Mutating a minibinder against a ribosomal subunit interface protein

Our target is a ribosomal subunit interface protein from Planctomycetaceae, or possibly one domain of it: MRVLCDIDKTLPTLVRPVAEQKTASKLDRFAESVEEVHVMVKDLNGPKGGIDTECQIRVRLRNMPPVIVQQRSESIGKALYNALERASRNVARSIEKQTQRLHGANRRLPRTA

We start from this 63-residue minibinder: MSEEERLAIRIKRIIRRIARNAPKKKAEKAFYAIFEYVFRNFKSKDLKDELYDLLLEKAEALQ

Predicted structure:
């Protein structure tokens, strides 16, 4: 599973390694289905006050549509945490749907003779 | 209390002391070094996440 982080340069340099580790930790259980995770963290309002951080996560999955989530918060940590939680939930749901489609196709094997 | 839990408590205290007392540039370097130490030396996923969250919080406050 490849993790790419694109962190707004106005944010602390620590954000990148923490985002990488939290992403790997949260999504590692799906590693067999995940080809790539792209984490983008942007400072929406910069120096104008009322810090508004957006975290977008795009998960490219094997043989399934990608999962894309975004979360805004005044806190970098909360934006990242909430985005990862939603991404994990949506990835699990996509994998479950894929499994059900495959099992449904197999279960329609009738006896004809 | 586990040995790792005791260490985490001490590291949290160190992070907070740095945030209060160190100049911004020195604090940023120290936080990064603490991140690397935690990454290499902690096994508990939950304790690592707690320490990473505190590091992010304090680094953000330096801005």
């Amino acid at each position: 599973m490849r993790v790419l982080c694109d962190i707004d340069k106005t944010l602390p340099t620590l954000v990148r390694p923490v985002a990488e580790q939290k992403t790997a930790s949260k999504l590692d259980r799906f590693a067999e289905s995940v080809e790539e995770v792209h984490v983008m963290v942007k400072d929406l309002n910069g120096p104008k006050g009322g810090i508004d951080t957006e975290c977008q996560i795009r998960v490219r999955l094997r043989n399934m549509p990608p999962v894309i989530v975004q979360q805004r918060s005044e806190s970098i940590g909360k934006a990242l945490y909430n985005a990862l939680e939603r991404a994990s939930r949506n990835v699990a749901r996509s994998i479950e749907k894929q499994t059900q489609r495959l099992h449904g196709a197999n279960r329609r094997l009738p006896r004809t003779a | 209390m586990s040995e790792e839990e005791r260490l985490a408590i001490r590291i949290k205290r160190i992070i907070r002391r740095i945030a209060r007392n160190a100049p911004k540039k020195k604090a940023e370097k120290a936080f990064y070094a603490i991140f690397e130490y935690v990454f290499r030396n902690f096994k508990s996923k939950d304790l690592k996440d707690e320490l990473y969250d505190l590091l992010l919080e304090k680094a953000e406050a330096l801005q």

The site on the target centres on a helix carrying Leu14, Val15, Pro17, Val18, Gln21 and Lys22, with Pro12 in the preceding loop and Ile76 nearby. From the binder's second helix, Tyr32, Phe35 and Phe39 lie against that helix. From its third, Tyr52 and Leu56 meet the valines, Asp49 and Asp53 form salt bridges with Lys22, and Glu60 reaches Ile76. Binder Ala59 and Gln63 rest on Pro12.

Every structure and outcome here is computed, and none has been measured. Each design mutates the working design, meaning the best one so far, and the mutations are always in the binder.

We begin with Leu55→Arg and Leu56→Met. This variant is predicted to perform far worse than the working design. Leu55 only grazes the target's Leu14, while Leu56 sits against Val15 and Val18. The variant has no reliable pose, so we can only suspect that a charge and a more flexible chain suit this greasy patch poorly.

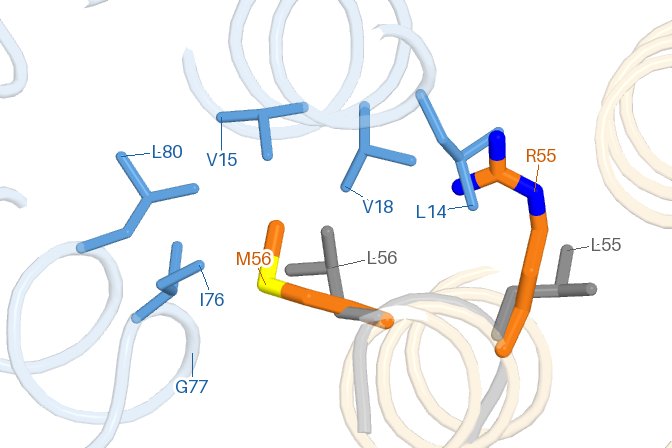
Leu56→Met and Leu55→Arg, laid onto the earlier pose near target Leu14, Val15 and Val18, with old side chains gray, new ones orange and target residues blue. Only one of the repeated predictions is pictured each time, with dashes for its possible hydrogen bonds; the discussion ignores those that don't recur across predictions.

Next come Asp53→Lys and Ala59→Asp, which bring a large loss of predicted affinity. Lys53 gives up the salt bridge to target Lys22 and lies against Tyr81 instead. Asp59 puts a charge beside the target's nonpolar Pro12 and Leu14, and binder Tyr52 leaves Val18. Either mutation could be costly.

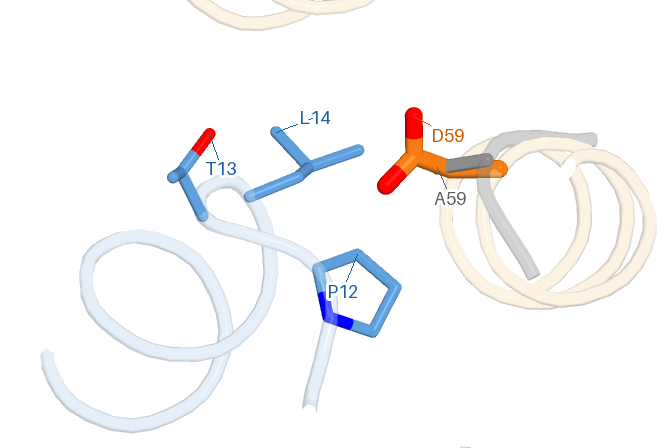
Ala59→Asp beside target Pro12, Thr13 and Leu14.

The design with Phe35→Gln and Glu60→Phe should bind much less tightly, by the prediction. Phe35 spans target Leu14, Pro17, Val18 and Gln21, whereas glutamine keeps only Pro17. Phe60 reaches Leu11 and Ile51 and still touches Ile76, but cannot make glutamate's hydrogen bond to the Ile76 backbone. The new packing apparently fails to repay those losses.

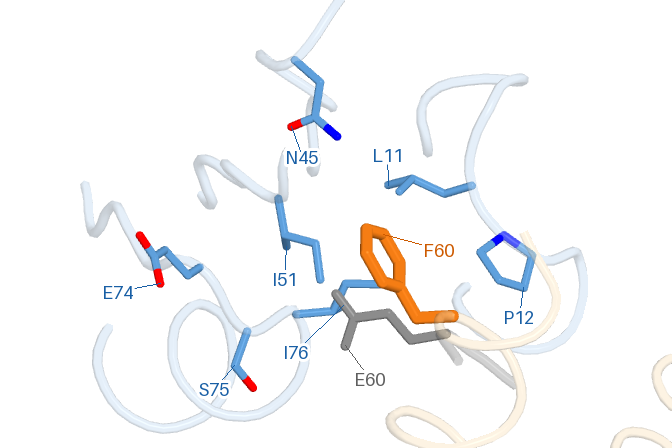
Glu60→Phe among target Leu11, Ile51 and Ile76.

Under Lys45→Gln and Ala59→Phe, predicted binding is far worse. Lys45 hardly reaches the target's Ser25, but Ala59 lies directly on Pro12, where a ring may not fit. With no dependable pose, that remains a guess.

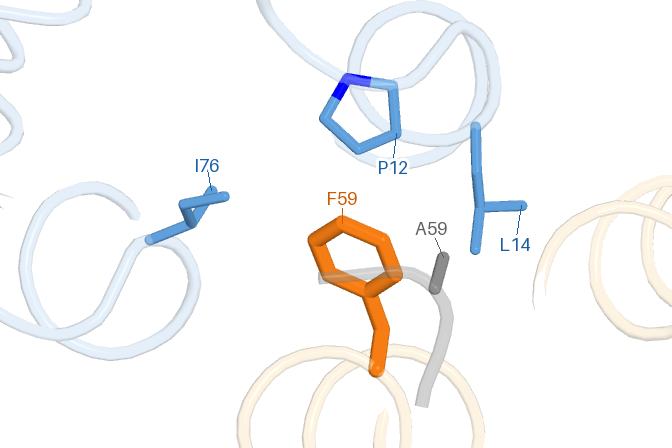
Ala59→Phe with target Pro12, Leu14 and Ile76.

Now take Ala59→Gly with Glu60→Asp. The computed performance falls far below the working design, and again no pose is trustworthy. Glycine removes the methyl group that meets target Pro12 and tends to loosen a helix. Aspartate keeps the charge but may be too short to reach the Ile76 backbone.

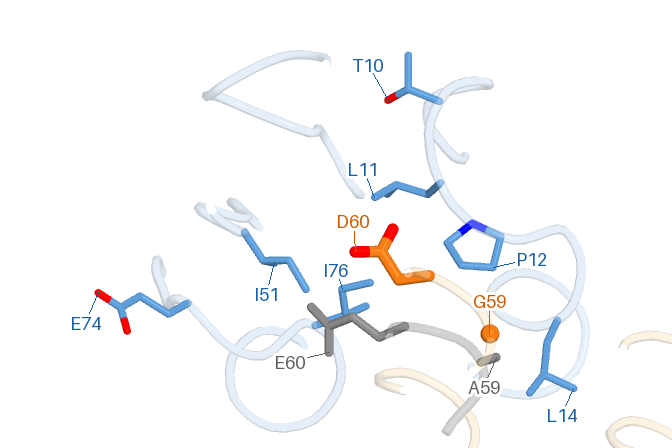
Glu60→Asp and Ala59→Gly near target Pro12, Leu14 and Ile76.

Lys45→Arg and Leu55→Lys give a steep drop in predicted affinity. Both original residues make only glancing contact, with target Ser25 and Leu14 respectively, and the variant cannot be placed with confidence. The contacts explain little, though this is another positive charge at position 55.

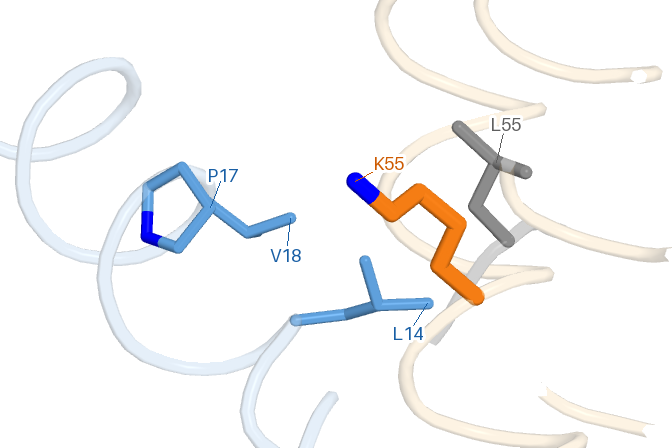
Leu55→Lys near target Leu14, Pro17 and Val18.

With Ala22→Leu and Tyr32→Thr, the binder is expected to hold the target more tightly. Binder position 22, in a loop, makes no steady contact before or after. Tyr32 lies on target Leu14 and Pro17, while threonine just brushes Leu14. Less contact does not explain a gain, and we cannot say which mutation matters. Both are carried into the new working design.

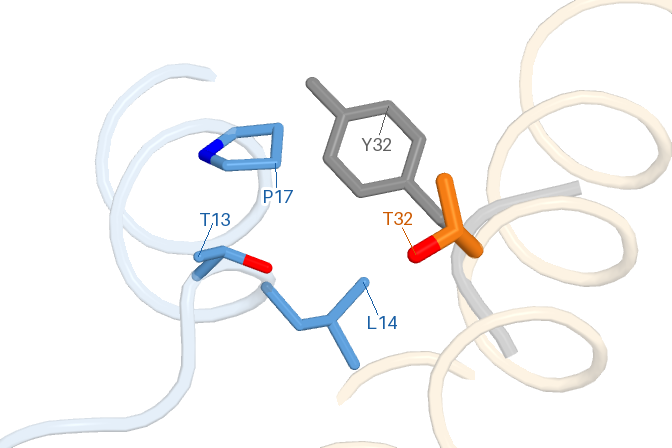
Tyr32→Thr beside target Thr13, Leu14 and Pro17.

Under Phe31→His and Ala59→Gln, modelled binding is much worse. Position 31 skims target Leu14 with either ring. Gln59 touches Pro12 and Leu14, and farther away binder Asp49 loses its salt bridge to Lys22. Perhaps the longer, polar side chain shifts how the helix sits.

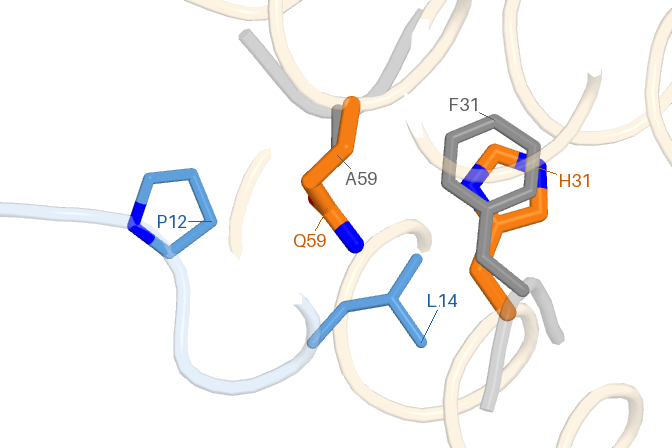
Ala59→Gln and Phe31→His with target Pro12 and Leu14.

Our next design carries Phe35→Leu and Asp53→Ala, and is predicted to do far worse against the target. Leucine keeps target Leu14, Pro17 and Val18 but misses Gln21. Alanine abandons the Lys22 salt bridge and only grazes Tyr81. Binder Tyr52 trades its Val18 contact for a hydrogen bond to Gln21, and Glu60 loses a contact with Ser75. One new hydrogen bond seems too little compensation.

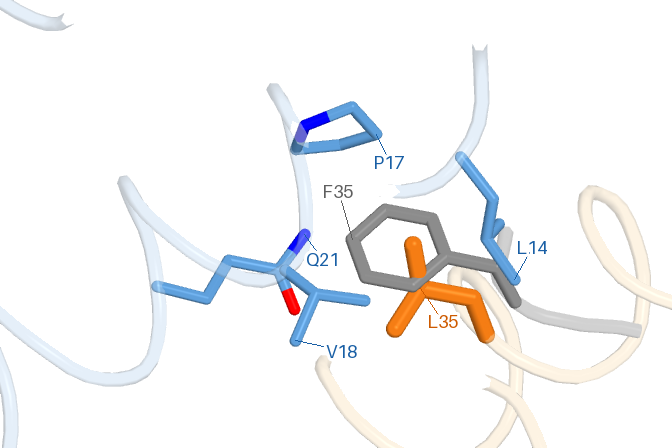
Phe35→Leu against target Leu14, Pro17, Val18 and Gln21.

Pairing Phe35→Leu with Glu60→Ile leads to a large predicted loss of affinity. There is no credible pose to inspect. In the working design, Glu60 lies along target Ser75 and Ile76 and accepts a backbone hydrogen bond, which an isoleucine side chain cannot do. The smaller residue at 35 may add to the cost.

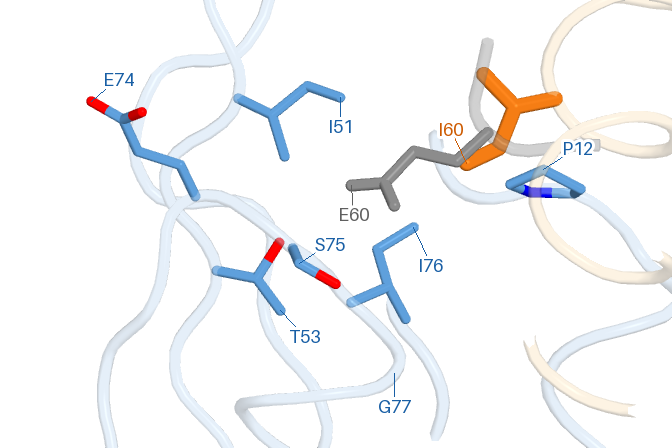
Glu60→Ile near target Ser75, Ile76 and Gly77.

The Phe31→Val and Ala59→Ser variant is expected to bind less tightly than the working design. Val31 skims target Leu14 as the phenylalanine does, and Ser59 touches Leu14 in place of Pro12. This setback is milder than the others involving position 59, possibly because serine stays close to alanine in size.

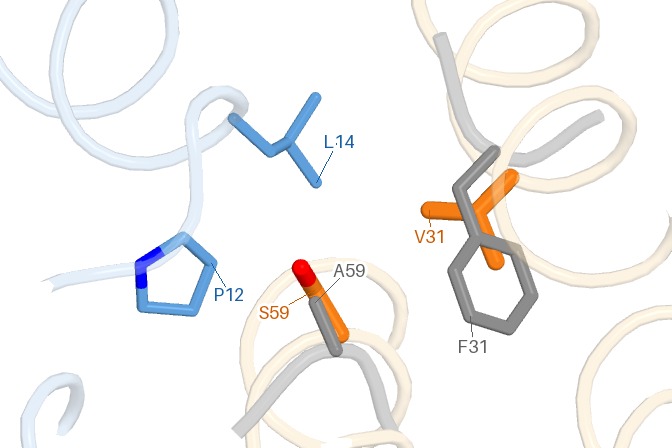
Ala59→Ser and Phe31→Val by target Pro12 and Leu14.

With Phe35→Ala and Leu56→Asn, computed binding is far worse. The original side chains together cover the target from Leu14 to Gln21, both touching Val18. Shrinking one and making the other polar plausibly strips out the hydrophobic centre, and no reliable pose emerges.

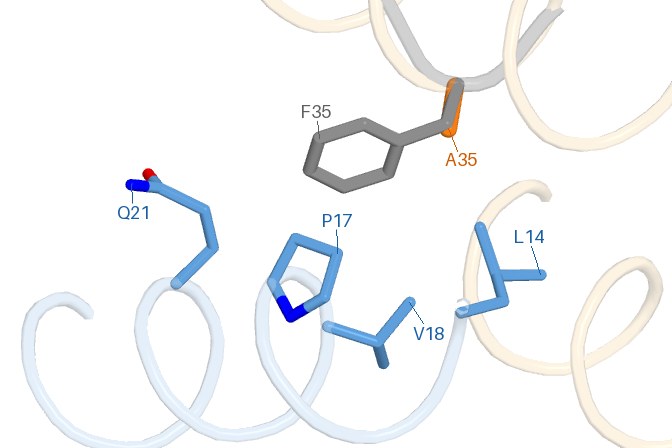
Phe35→Ala, laid onto the earlier pose, with target Leu14, Pro17, Val18 and Gln21.

We turn to Phe31→Leu and Glu36→Lys. This variant is predicted to outperform the working design. Leu31 still only brushes target Leu14, and position 36 has no steady contact with either charge. Binder Ala59, however, now reaches Leu14 as well as Pro12. The helices may settle more snugly, though neither mutation can claim the credit alone. We carry both forward.

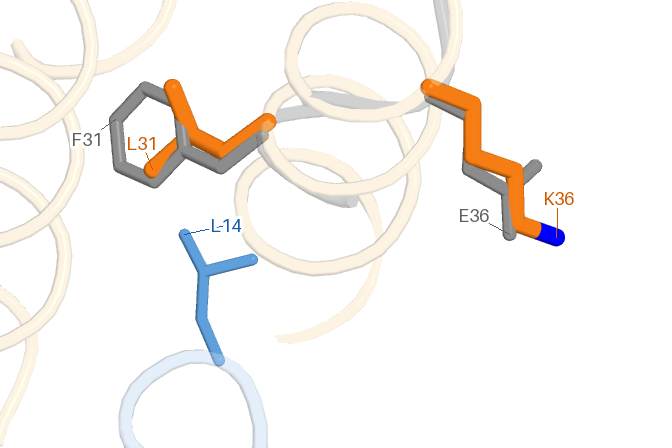
Phe31→Leu and Glu36→Lys, shown with target Leu14.

Leu55→His with Leu56→Ile produces a large fall in predicted affinity. In the current working design, Leu55 rests on target Leu14, and Leu56 on Val15, Val18 and Ile76. The replacements keep all those partners, so the contacts do not account for the result. Histidine's polarity or isoleucine's branching near the backbone might.

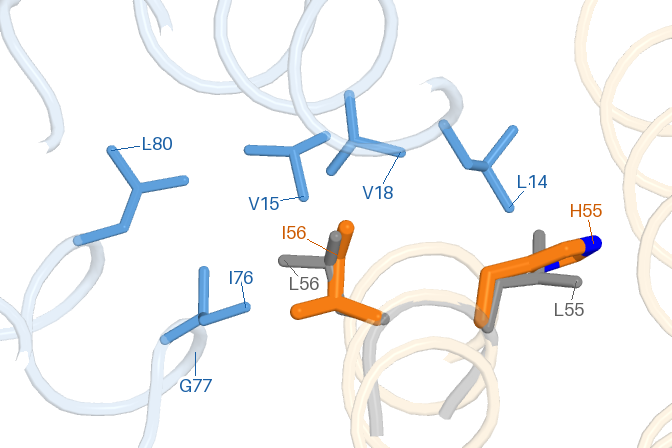
Leu56→Ile and Leu55→His among target Leu14, Val15, Val18 and Ile76.

A binder with Leu55→Ser and Glu60→Asp is expected to bind much more weakly. Serine scarcely reaches target Leu14, and binder Ala59 loses that residue too. Asp60 still touches Ile76, but both the backbone hydrogen bond and the Ser75 contact are gone. Here the same charge, one carbon shorter, does not do the same job.

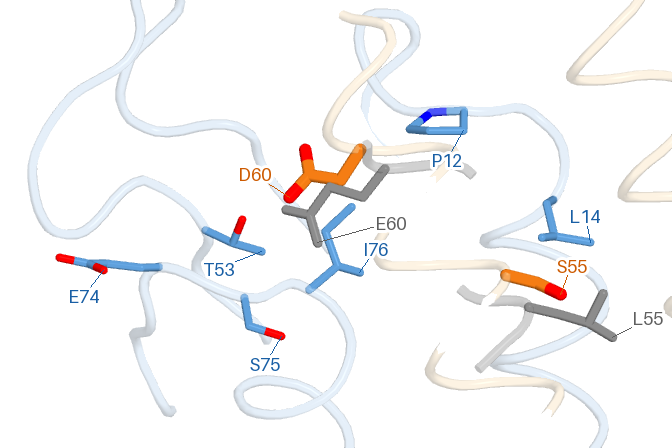
Glu60→Asp and Leu55→Ser with target Leu14, Ser75 and Ile76.

Under Phe35→Pro and Ala59→Pro, predicted binding is far worse, with no convincing pose. We lose the ring that spans the target helix and the methyl on Pro12 and Leu14. Proline also lacks the backbone hydrogen that a helix needs, so both contacting helices may be distorted.

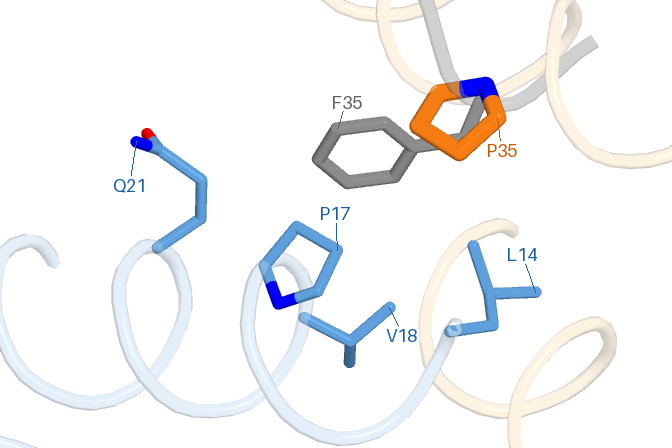
Phe35→Pro, laid onto the earlier pose, facing target Leu14, Pro17, Val18 and Gln21.

Consider Leu56→Phe and Glu60→Val. In the calculation, this variant performs far worse than the working design. Phe56 keeps leucine's partners and adds target Gly77 and Leu80. Val60 retains Ile76 but loses the hydrogen bond and Ser75, while binder Gln63 comes off Pro12. Touching more residues need not mean a better fit.

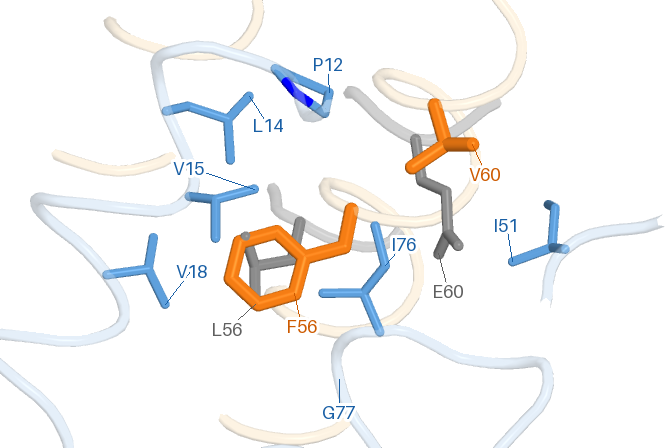
Leu56→Phe and Glu60→Val near target Val15, Val18, Ile76 and Gly77.

Phe35→Thr and Leu55→Ala yield a loss of predicted affinity. Threonine keeps only target Val18, and alanine barely reaches Leu14. Other binder residues pick up contacts: Glu28 meets Pro12, Leu56 meets Leu14, and Tyr52 hydrogen-bonds to Gln21. That rearrangement may be why the drop is smaller than in other designs altering these positions.

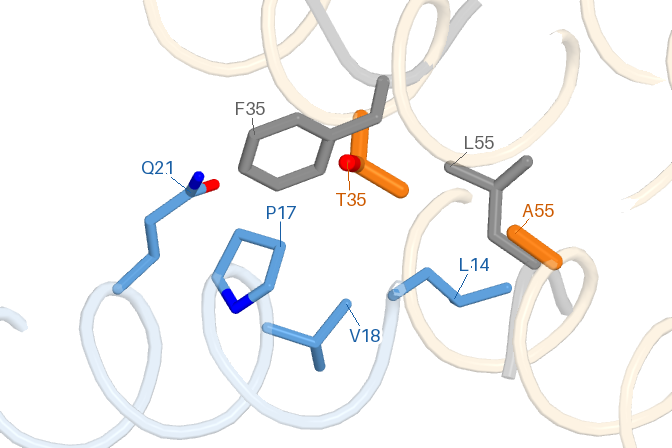
Phe35→Thr and Leu55→Ala against target Leu14, Pro17, Val18 and Gln21.

The Leu55→Phe and Gln63→His variant is predicted to bind far less tightly. Phe55 stays on target Leu14. His63 keeps Pro12, adds Thr10 and Leu11, and hydrogen-bonds to the Thr10 backbone. These richer contacts leave the loss unexplained.

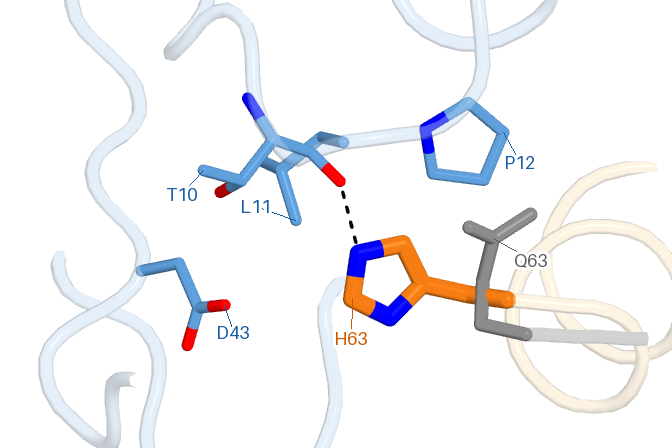
Gln63→His beside target Thr10, Leu11 and Pro12.

The best design overall therefore carries Ala22→Leu, Phe31→Leu, Tyr32→Thr and Glu36→Lys. Its predicted binding is far better than that of our starting design, and its modelled interface is confident. Its sequence is: MSEEERLAIRIKRIIRRIARNLPKKKAEKALTAIFKYVFRNFKSKDLKDELYDLLLEKAEALQ

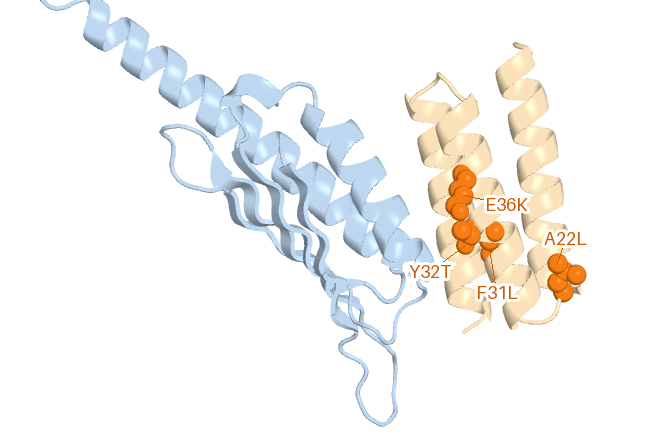
The whole final complex, with the target pale blue, the binder pale orange and the side chains that differ from the start as orange spheres.

So what does this target want? Since mutations always come in pairs, each preference is an inference. The predictions favor a hydrophobic centre, with binder Phe35 across target Leu14, Pro17, Val18 and Gln21, Leu55 on Leu14, and Leu56 on Val15, Val18 and Ile76. They favor a small alanine at 59 against Pro12 and Leu14, and a glutamate at 60, long enough to hydrogen-bond to the Ile76 backbone. They also favor acidic side chains facing target Lys22, supplied by Asp53 and the untested Asp49. Binder Phe39 and Tyr52, also untested, flank Gln21, and Gln63 rests on Pro12.

The predictions argue against charges or polar groups in the hydrophobic centre, a smaller residue at 35, bulk at 59, prolines in the helices, and trading the hydrogen bond at 60 for more packing. The predicted gains come from the margins, where smaller side chains at 31 and 32 accompany mutations off the interface and the central residues stay as they are.